# Nanobody substitutions against a Bacillus group-specific protein

An arginine stands out among the acidic and hydrophobic side chains of the binding site on the target, a group-specific protein from Bacillus. All structures, and all gains, losses and ties described here, are computed rather than measured.

Target sequence: MKLYFKDIHLGDISNANGDGFWMYGDINFTNNISDFKEFLNKMVDENNPSLDDVNPILLDENNWFVSKNDQLEGIGIPAVYFDSNEIEWRWR

Starting nanobody: EVQLQASGGGLVQPGGSLRLSCAASGITGIIMRMSWYRQAPGKQREVVATILLDGSTKYQDSVEGRFTISRDMAKNTVYLQMNSLKPEDTAVYFCNAEVLSRGGPEYWGQGTQVTVSS

Modelled complex:
Amino acid sequence: MKLYFKDIHLGDISNANGDGFWMYGDINFTNNISDFKEFLNKMVDENNPSLDDVNPILLDENNWFVSKNDQLEGIGIPAVYFDSNEIEWRWR
Amino acid sequence: EVQLQASGGGLVQPGGSLRLSCAASGITGIIMRMSWYRQAPGKQREVVATILLDGSTKYQDSVEGRFTISRDMAKNTVYLQMNSLKPEDTAVYFCNAEVLSRGGPEYWGQGTQVTVSS
């Protein structure tokens, strides 16, 4: 599986498993991740940082995808953990 | 401790209006969506309205045009404005929050009774 924002490939997902609509796995990032890292860190920050300065297209869940068998499937905004190279997401 | 406190229910005549509120406290992480569900006696709980992180909204067909979901981000509170109420809207209304954190936890409020009868 591969993580996308719009048509931008952000990483390769391995060891994917799920419970209901929620999926989890390991992720190996592409160089494209650098432009998204600040945003994705905010989304999992336990201190609930302000999202007022975030580009609105990042908050639109319709822009987030995981490819499955070379087909893009819609997801919610993913939870990405850079310290552990882990990702969690839900299917739309 | 996470708490979702739903309020604003009551008894109203057909054609009347009510405004439900649900305040969330104790949540760690970003609330990705908040929803109102309802459950009538003898029926399964069903989603009525949802508001997403970007502010976009979704409605059950039977309430679209009559109900409006909104939020106050500063208060972590979601509202359901219910207009043109019908007897078939009679139910216990529950709020729900889905959080972006490990395991995708959902949190539920205790519900508030809405009764529409003449």

Numbering is sequential along each chain, not by an antibody scheme. Initially, the binder's CDR1 loop meets target N48, M43 and E61, CDR2 covers target L51 and L59, and CDR3 reaches the strands carrying target Y81, E86, E88 and that arginine, R90.

## I27F and R33N

Following I27F and R33N, the binder is predicted to bind less tightly than the starting design. Binder R33 forms a salt bridge with target E61, which the short, neutral asparagine cannot replace. Position 27 also loses its backbone hydrogen bond to target N48, so either substitution may be responsible.

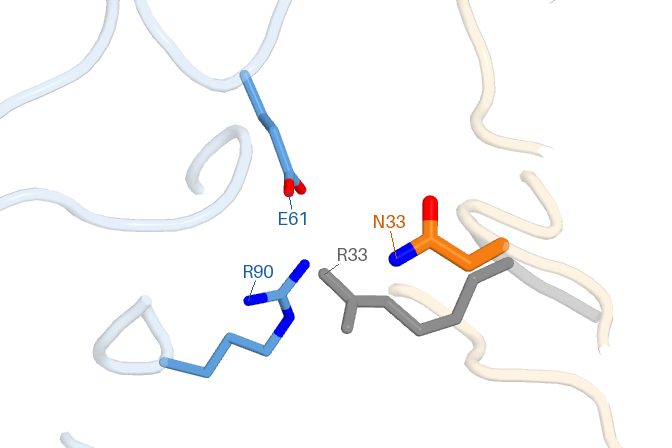
R33N beside target E61 and R90, with the old side chain gray, the new one orange and target residues blue. Here and below, any dashes link polar atoms that lie close in one sampled model; the text goes by what most predictions agree on, which may be fewer bonds.

## L52K and G55L

The L52K and G55L candidate is predicted to bind more favorably than the start and becomes the current lead. Binder L52 only grazes target E61, whereas lysine rests against it and forms a salt bridge. Position 55 has no lasting contact either way, so the charge pair is the likelier cause, though it is not tested alone.

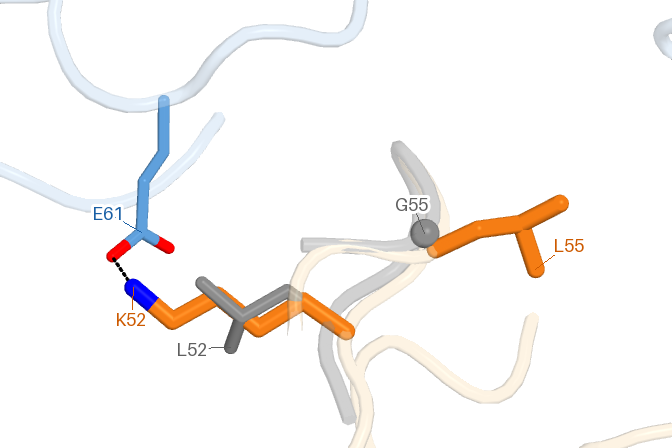
L52K and G55L with target E61.

## K52S and E98F

Combining K52S with E98F gives a far looser predicted binder than the current lead. The substitutions remove salt bridges to target E61 and R90, respectively. These losses plausibly matter, but the candidate cannot be placed reliably, leaving its new contacts unknown.

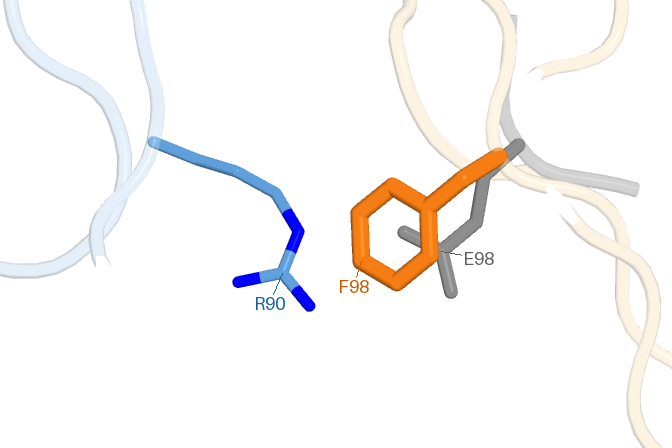
E98F with target R90.

## S101A and R102K

With S101A and R102K, the binder is expected to bind about as tightly as the current lead, which stays in place. Lysine preserves the arginine's backbone hydrogen bond to target Y81, packing against Y81 and E88, and salt bridge to E86, but not the bridge to E88. Position 101 remains peripheral. A long, positive side chain appears sufficient at 102.

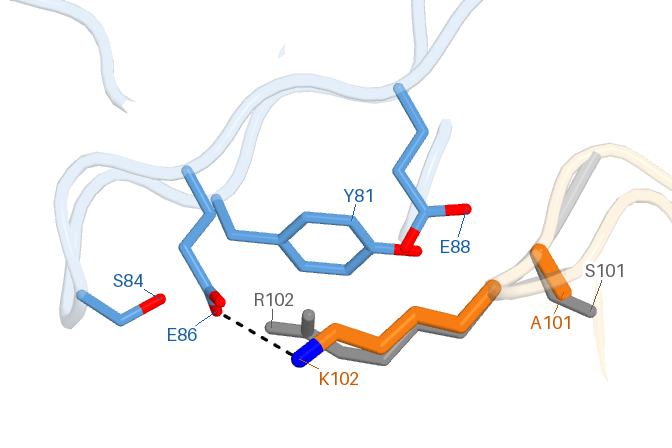
R102K and S101A with target Y81, E86 and E88.

## G29S and L53W

In complex with the target, the G29S and L53W candidate is predicted to bind far less favorably and has no dependable placement. In the current lead, binder G29 hydrogen-bonds through its backbone to target N48, and binder L53 nestles against target L51 and L59. Serine may restrict the loop, or tryptophan may overfill the hydrophobic patch.

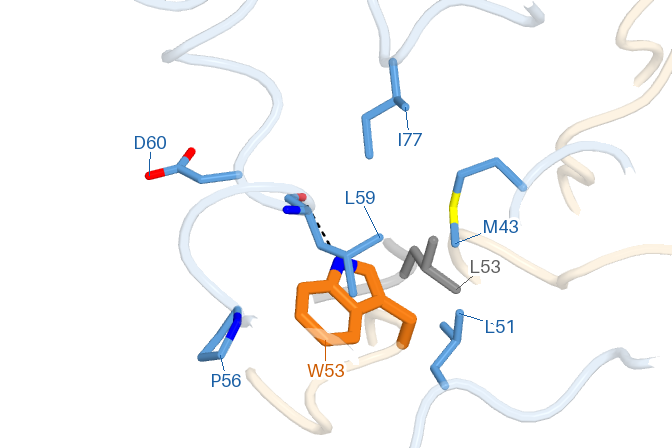
L53W with target M43, L51, L59 and I77.

## G103P and G104S

The pairing of G103P and G104S yields a looser predicted binder. Proline, which lacks an amide hydrogen, loses the backbone bond from binder G103 to target E88, while position 104 stays marginal. New contacts form with target F21, W22 and M43, but CDR1 loses its bonds to target N48, suggesting that stiffening CDR3 shifts the wider interface.

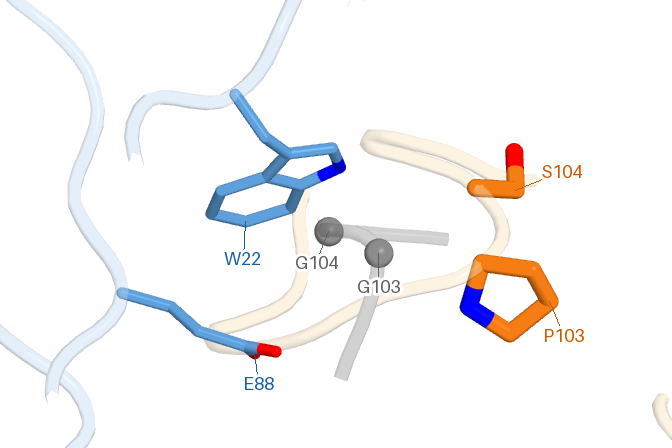
G103P and G104S with target W22 and E88.

## I27R and M32I

After I27R and M32I, predicted binding is about unchanged, and neither is kept. Both new side chains make only glancing contact. Bonds to target N48, packing against target I77 and the bridge from binder R33 to target E61 disappear. A backbone bond from binder G29 to target E46, and binder I30 settling against target N48 and P49, may compensate.

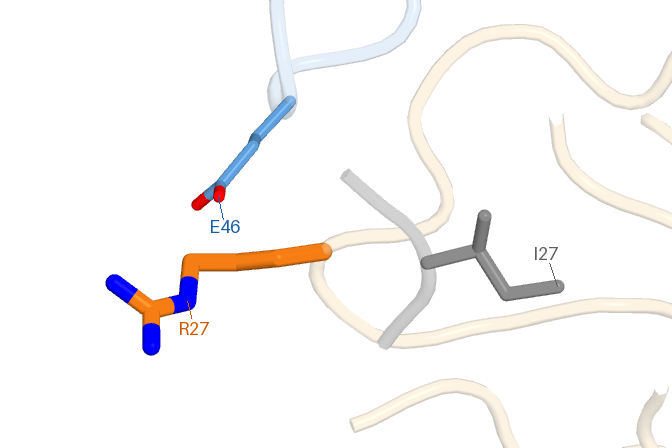
I27R near target E46, with the old binder laid onto the new pose.

## K58D and S101K

The K58D and S101K candidate is computed to bind more favorably and becomes the current lead. The contacts do not explain why: position 58 has no stable partner, position 101 still only brushes target W22, Y81 and E88, and binder L100 loses contact with target P78. Longer-range attraction between the new lysine and the acidic site is one possibility.

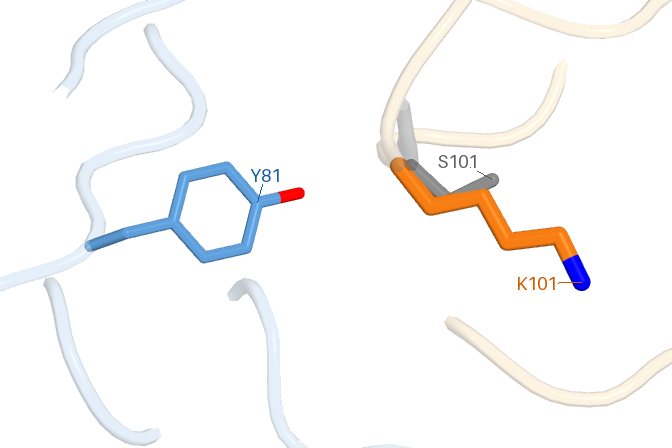
S101K with target Y81.

## T57A and E98Q

T57A and E98Q together give a tighter predicted binder, and both are carried forward. Glutamine gives up the salt bridge to target R90, but binder E106 takes it over, and binder R33 no longer sits near that like charge. This rearrangement may account for the gain, although an indirect effect of position 57, which makes no lasting contact, cannot be excluded.

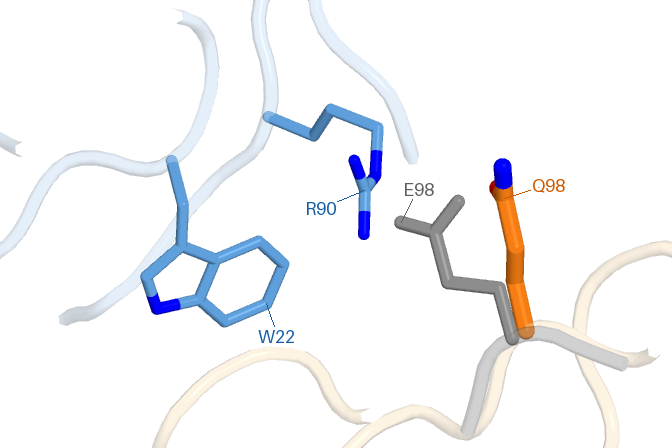
E98Q with target W22 and R90.

## D54R and G103I

Following D54R and G103I, the binder is predicted to bind far less tightly, with no reliable bound arrangement. Binder D54 lies against target L59 and D60, so reversing its charge could in principle relieve repulsion. Any such benefit may be outweighed by arginine's bulk, or by isoleucine disturbing the backbone bond from position 103 to target E88.

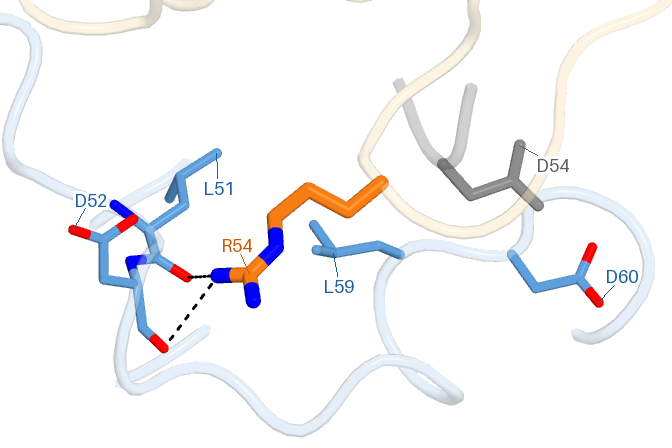
D54R with target L51, D52, L59 and D60.

## R33E and K101G

The R33E and K101G candidate is expected to bind less favorably than the current lead. Position 33 switches its salt bridge from target E61 to R90, and binder K52 pairs with E61 instead. Glycine at 101 remains marginal, but neighboring R102 loses its bridge to target E86, perhaps because the loop loosens. Some packing against target D60 and I77 also goes.

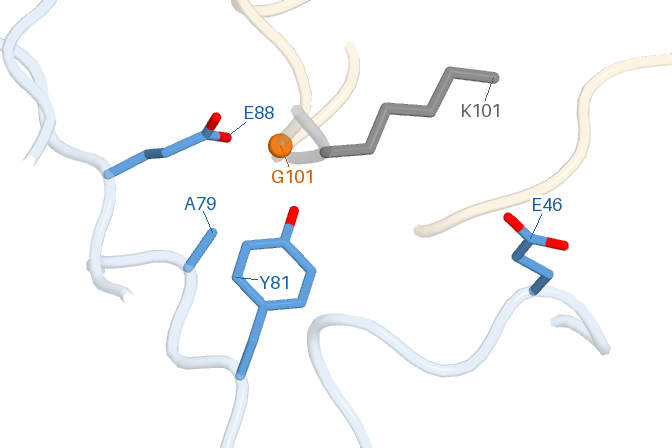
K101G with target E46, A79, Y81 and E88.

## D54E and R102Y

Combining D54E with R102Y gives a far looser predicted binder. Glutamate leaves a negative charge beside target D60. Tyrosine reaches target D19 and W22 and still contacts E88, but cannot form the arginine's salt bridges to E86 and E88. That probably contributes, as may the lost links from binder G103 to target E88 and binder E106 to target R90.

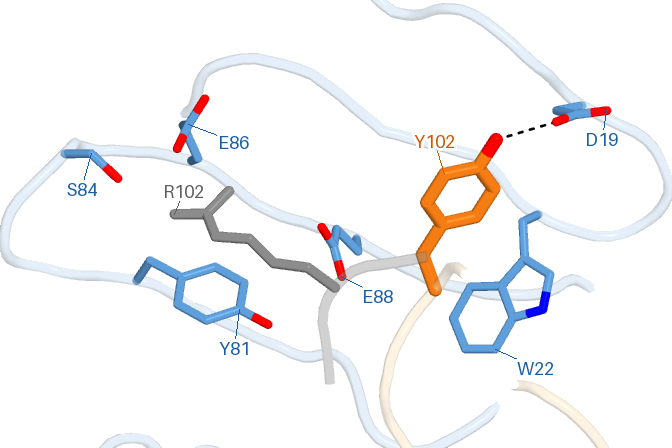
R102Y with target D19, W22, Y81, E86 and E88.

## I27T and L100Y

With I27T and L100Y, binding is expected to weaken. Tyrosine keeps the leucine's contacts with target M43, I77 and A79 and adds a hydrogen bond to the I77 backbone. However, binder positions 27 and 29 lose their bonds to target N48, and binder E106 releases target R90. These losses apparently outweigh the additions.

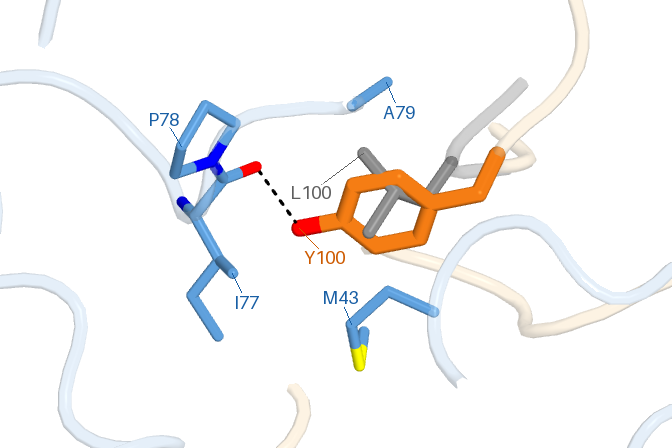
L100Y with target M43, I77, P78 and A79.

## T28R and Q98Y

The T28R and Q98Y candidate is predicted to bind less favorably than the current lead. Both positions previously made only light contact; now binder R28 forms a salt bridge with target E46, and binder Y98 lies against target W22 and R90. Binder D54 loses its packing against target D60, but the contacts offer no clear explanation for the decline.

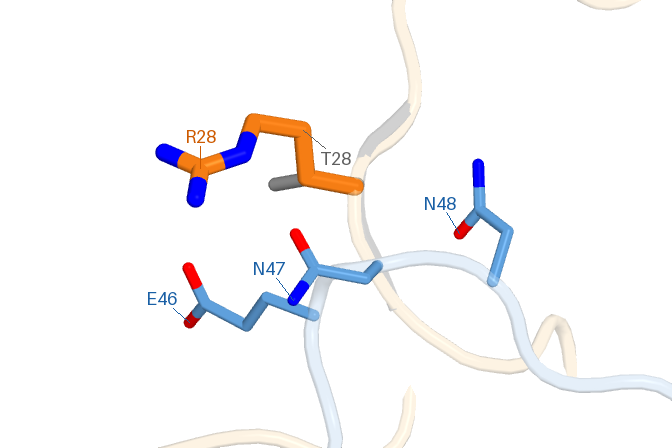
T28R with target E46, N47 and N48.

## R102T and G104I

R102T and G104I produce a looser predicted binder. Threonine hydrogen-bonds to target Y81 but gives up the arginine's packing and its bridges to target E86 and E88. Isoleucine retains the backbone bond to target R90 and adds packing against W22, E88, W89 and R90, which seemingly cannot make up for the missing charge.

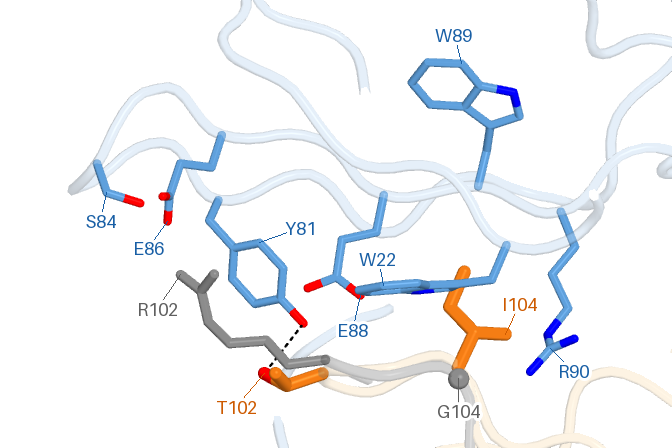
R102T and G104I with target W22, Y81, E86, E88 and R90.

## M32W and R102F

After M32W and R102F, predicted binding is far weaker. Tryptophan trades the methionine's contacts with target E61 and I77 for R90, keeping G76. Phenylalanine lies against target W22, M23, Y24 and E88, without the salt bridges to E86 and E88. Binder L100, G103 and E106 also lose contacts, suggesting a broader disturbance of CDR3.

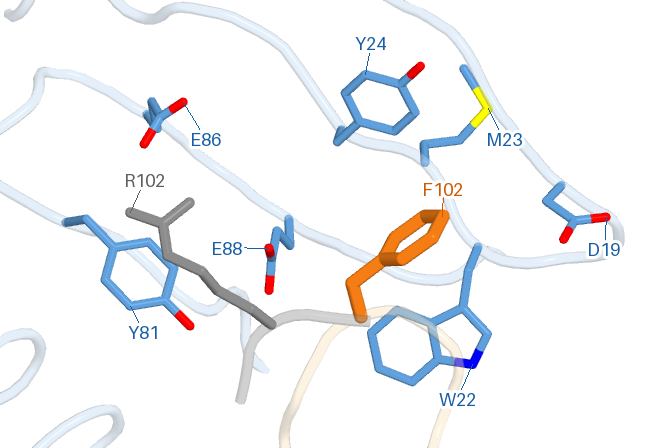
R102F with target W22, M23, Y24, E86 and E88.

## G29M and R102L

The G29M and R102L candidate is computed to bind far less favorably, and its position on the target is uncertain. Methionine replaces a glycine whose backbone bonds to target E46 and N48, while leucine removes the charge facing target E86 and E88. Either could destabilize the interface.

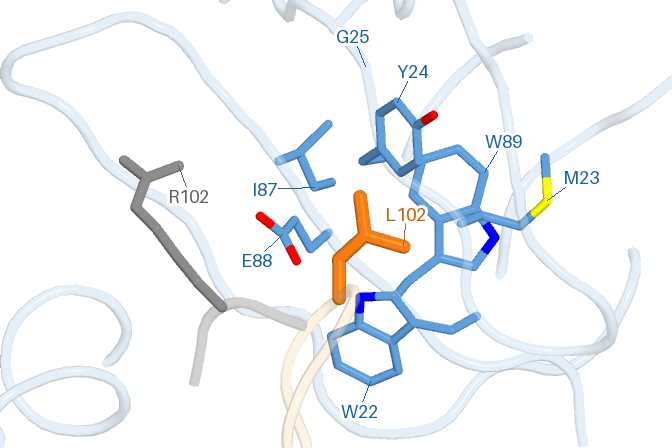
R102L near target W22, Y24 and E88, with the variant laid onto the earlier design's pose.

## The resulting design

The best design carries L52K, G55L, T57A, K58D, E98Q and S101K. It is predicted to bind far better than the start, with a confidently modelled interface.

Final sequence: EVQLQASGGGLVQPGGSLRLSCAASGITGIIMRMSWYRQAPGKQREVVATIKLDLSADYQDSVEGRFTISRDMAKNTVYLQMNSLKPEDTAVYFCNAQVLKRGGPEYWGQGTQVTVSS

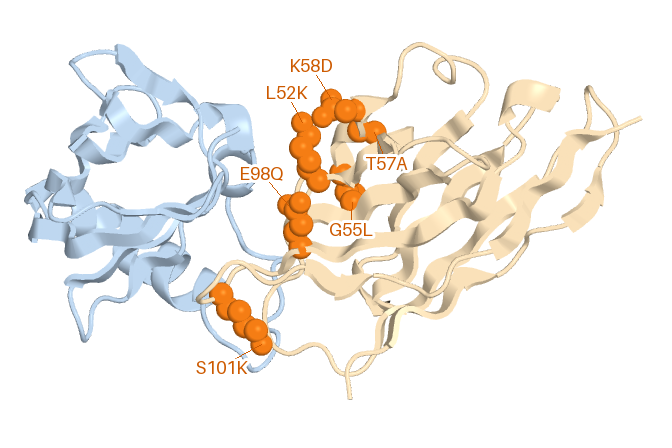
The final complex, with the target pale blue, the binder pale orange and side chains that differ from the start as orange spheres.

The predictions favor a long, positive side chain at binder position 102, lying against target Y81 and facing E86 and E88. Arginine or lysine serves, whereas every candidate with an uncharged residue there fares worse. They also favor binder R33 and K52 beside target E61, although only R33 forms a salt bridge in the final model. Target R90 is best served by binder E106, with glutamine at 98.

Medium-sized hydrophobic side chains at binder positions 30, 32, 53 and 100 cover target M43, L51, L59, I77 and A79. Binder glycines 29, 103 and 104 supply backbone bonds to target E46, N48, E88 and R90. The predictions disfavor replacing these glycines or introducing aromatic rings at 32, 53, 98 or 100, even where contacts are added. Because the substitutions come in pairs, each single-position preference remains an inference.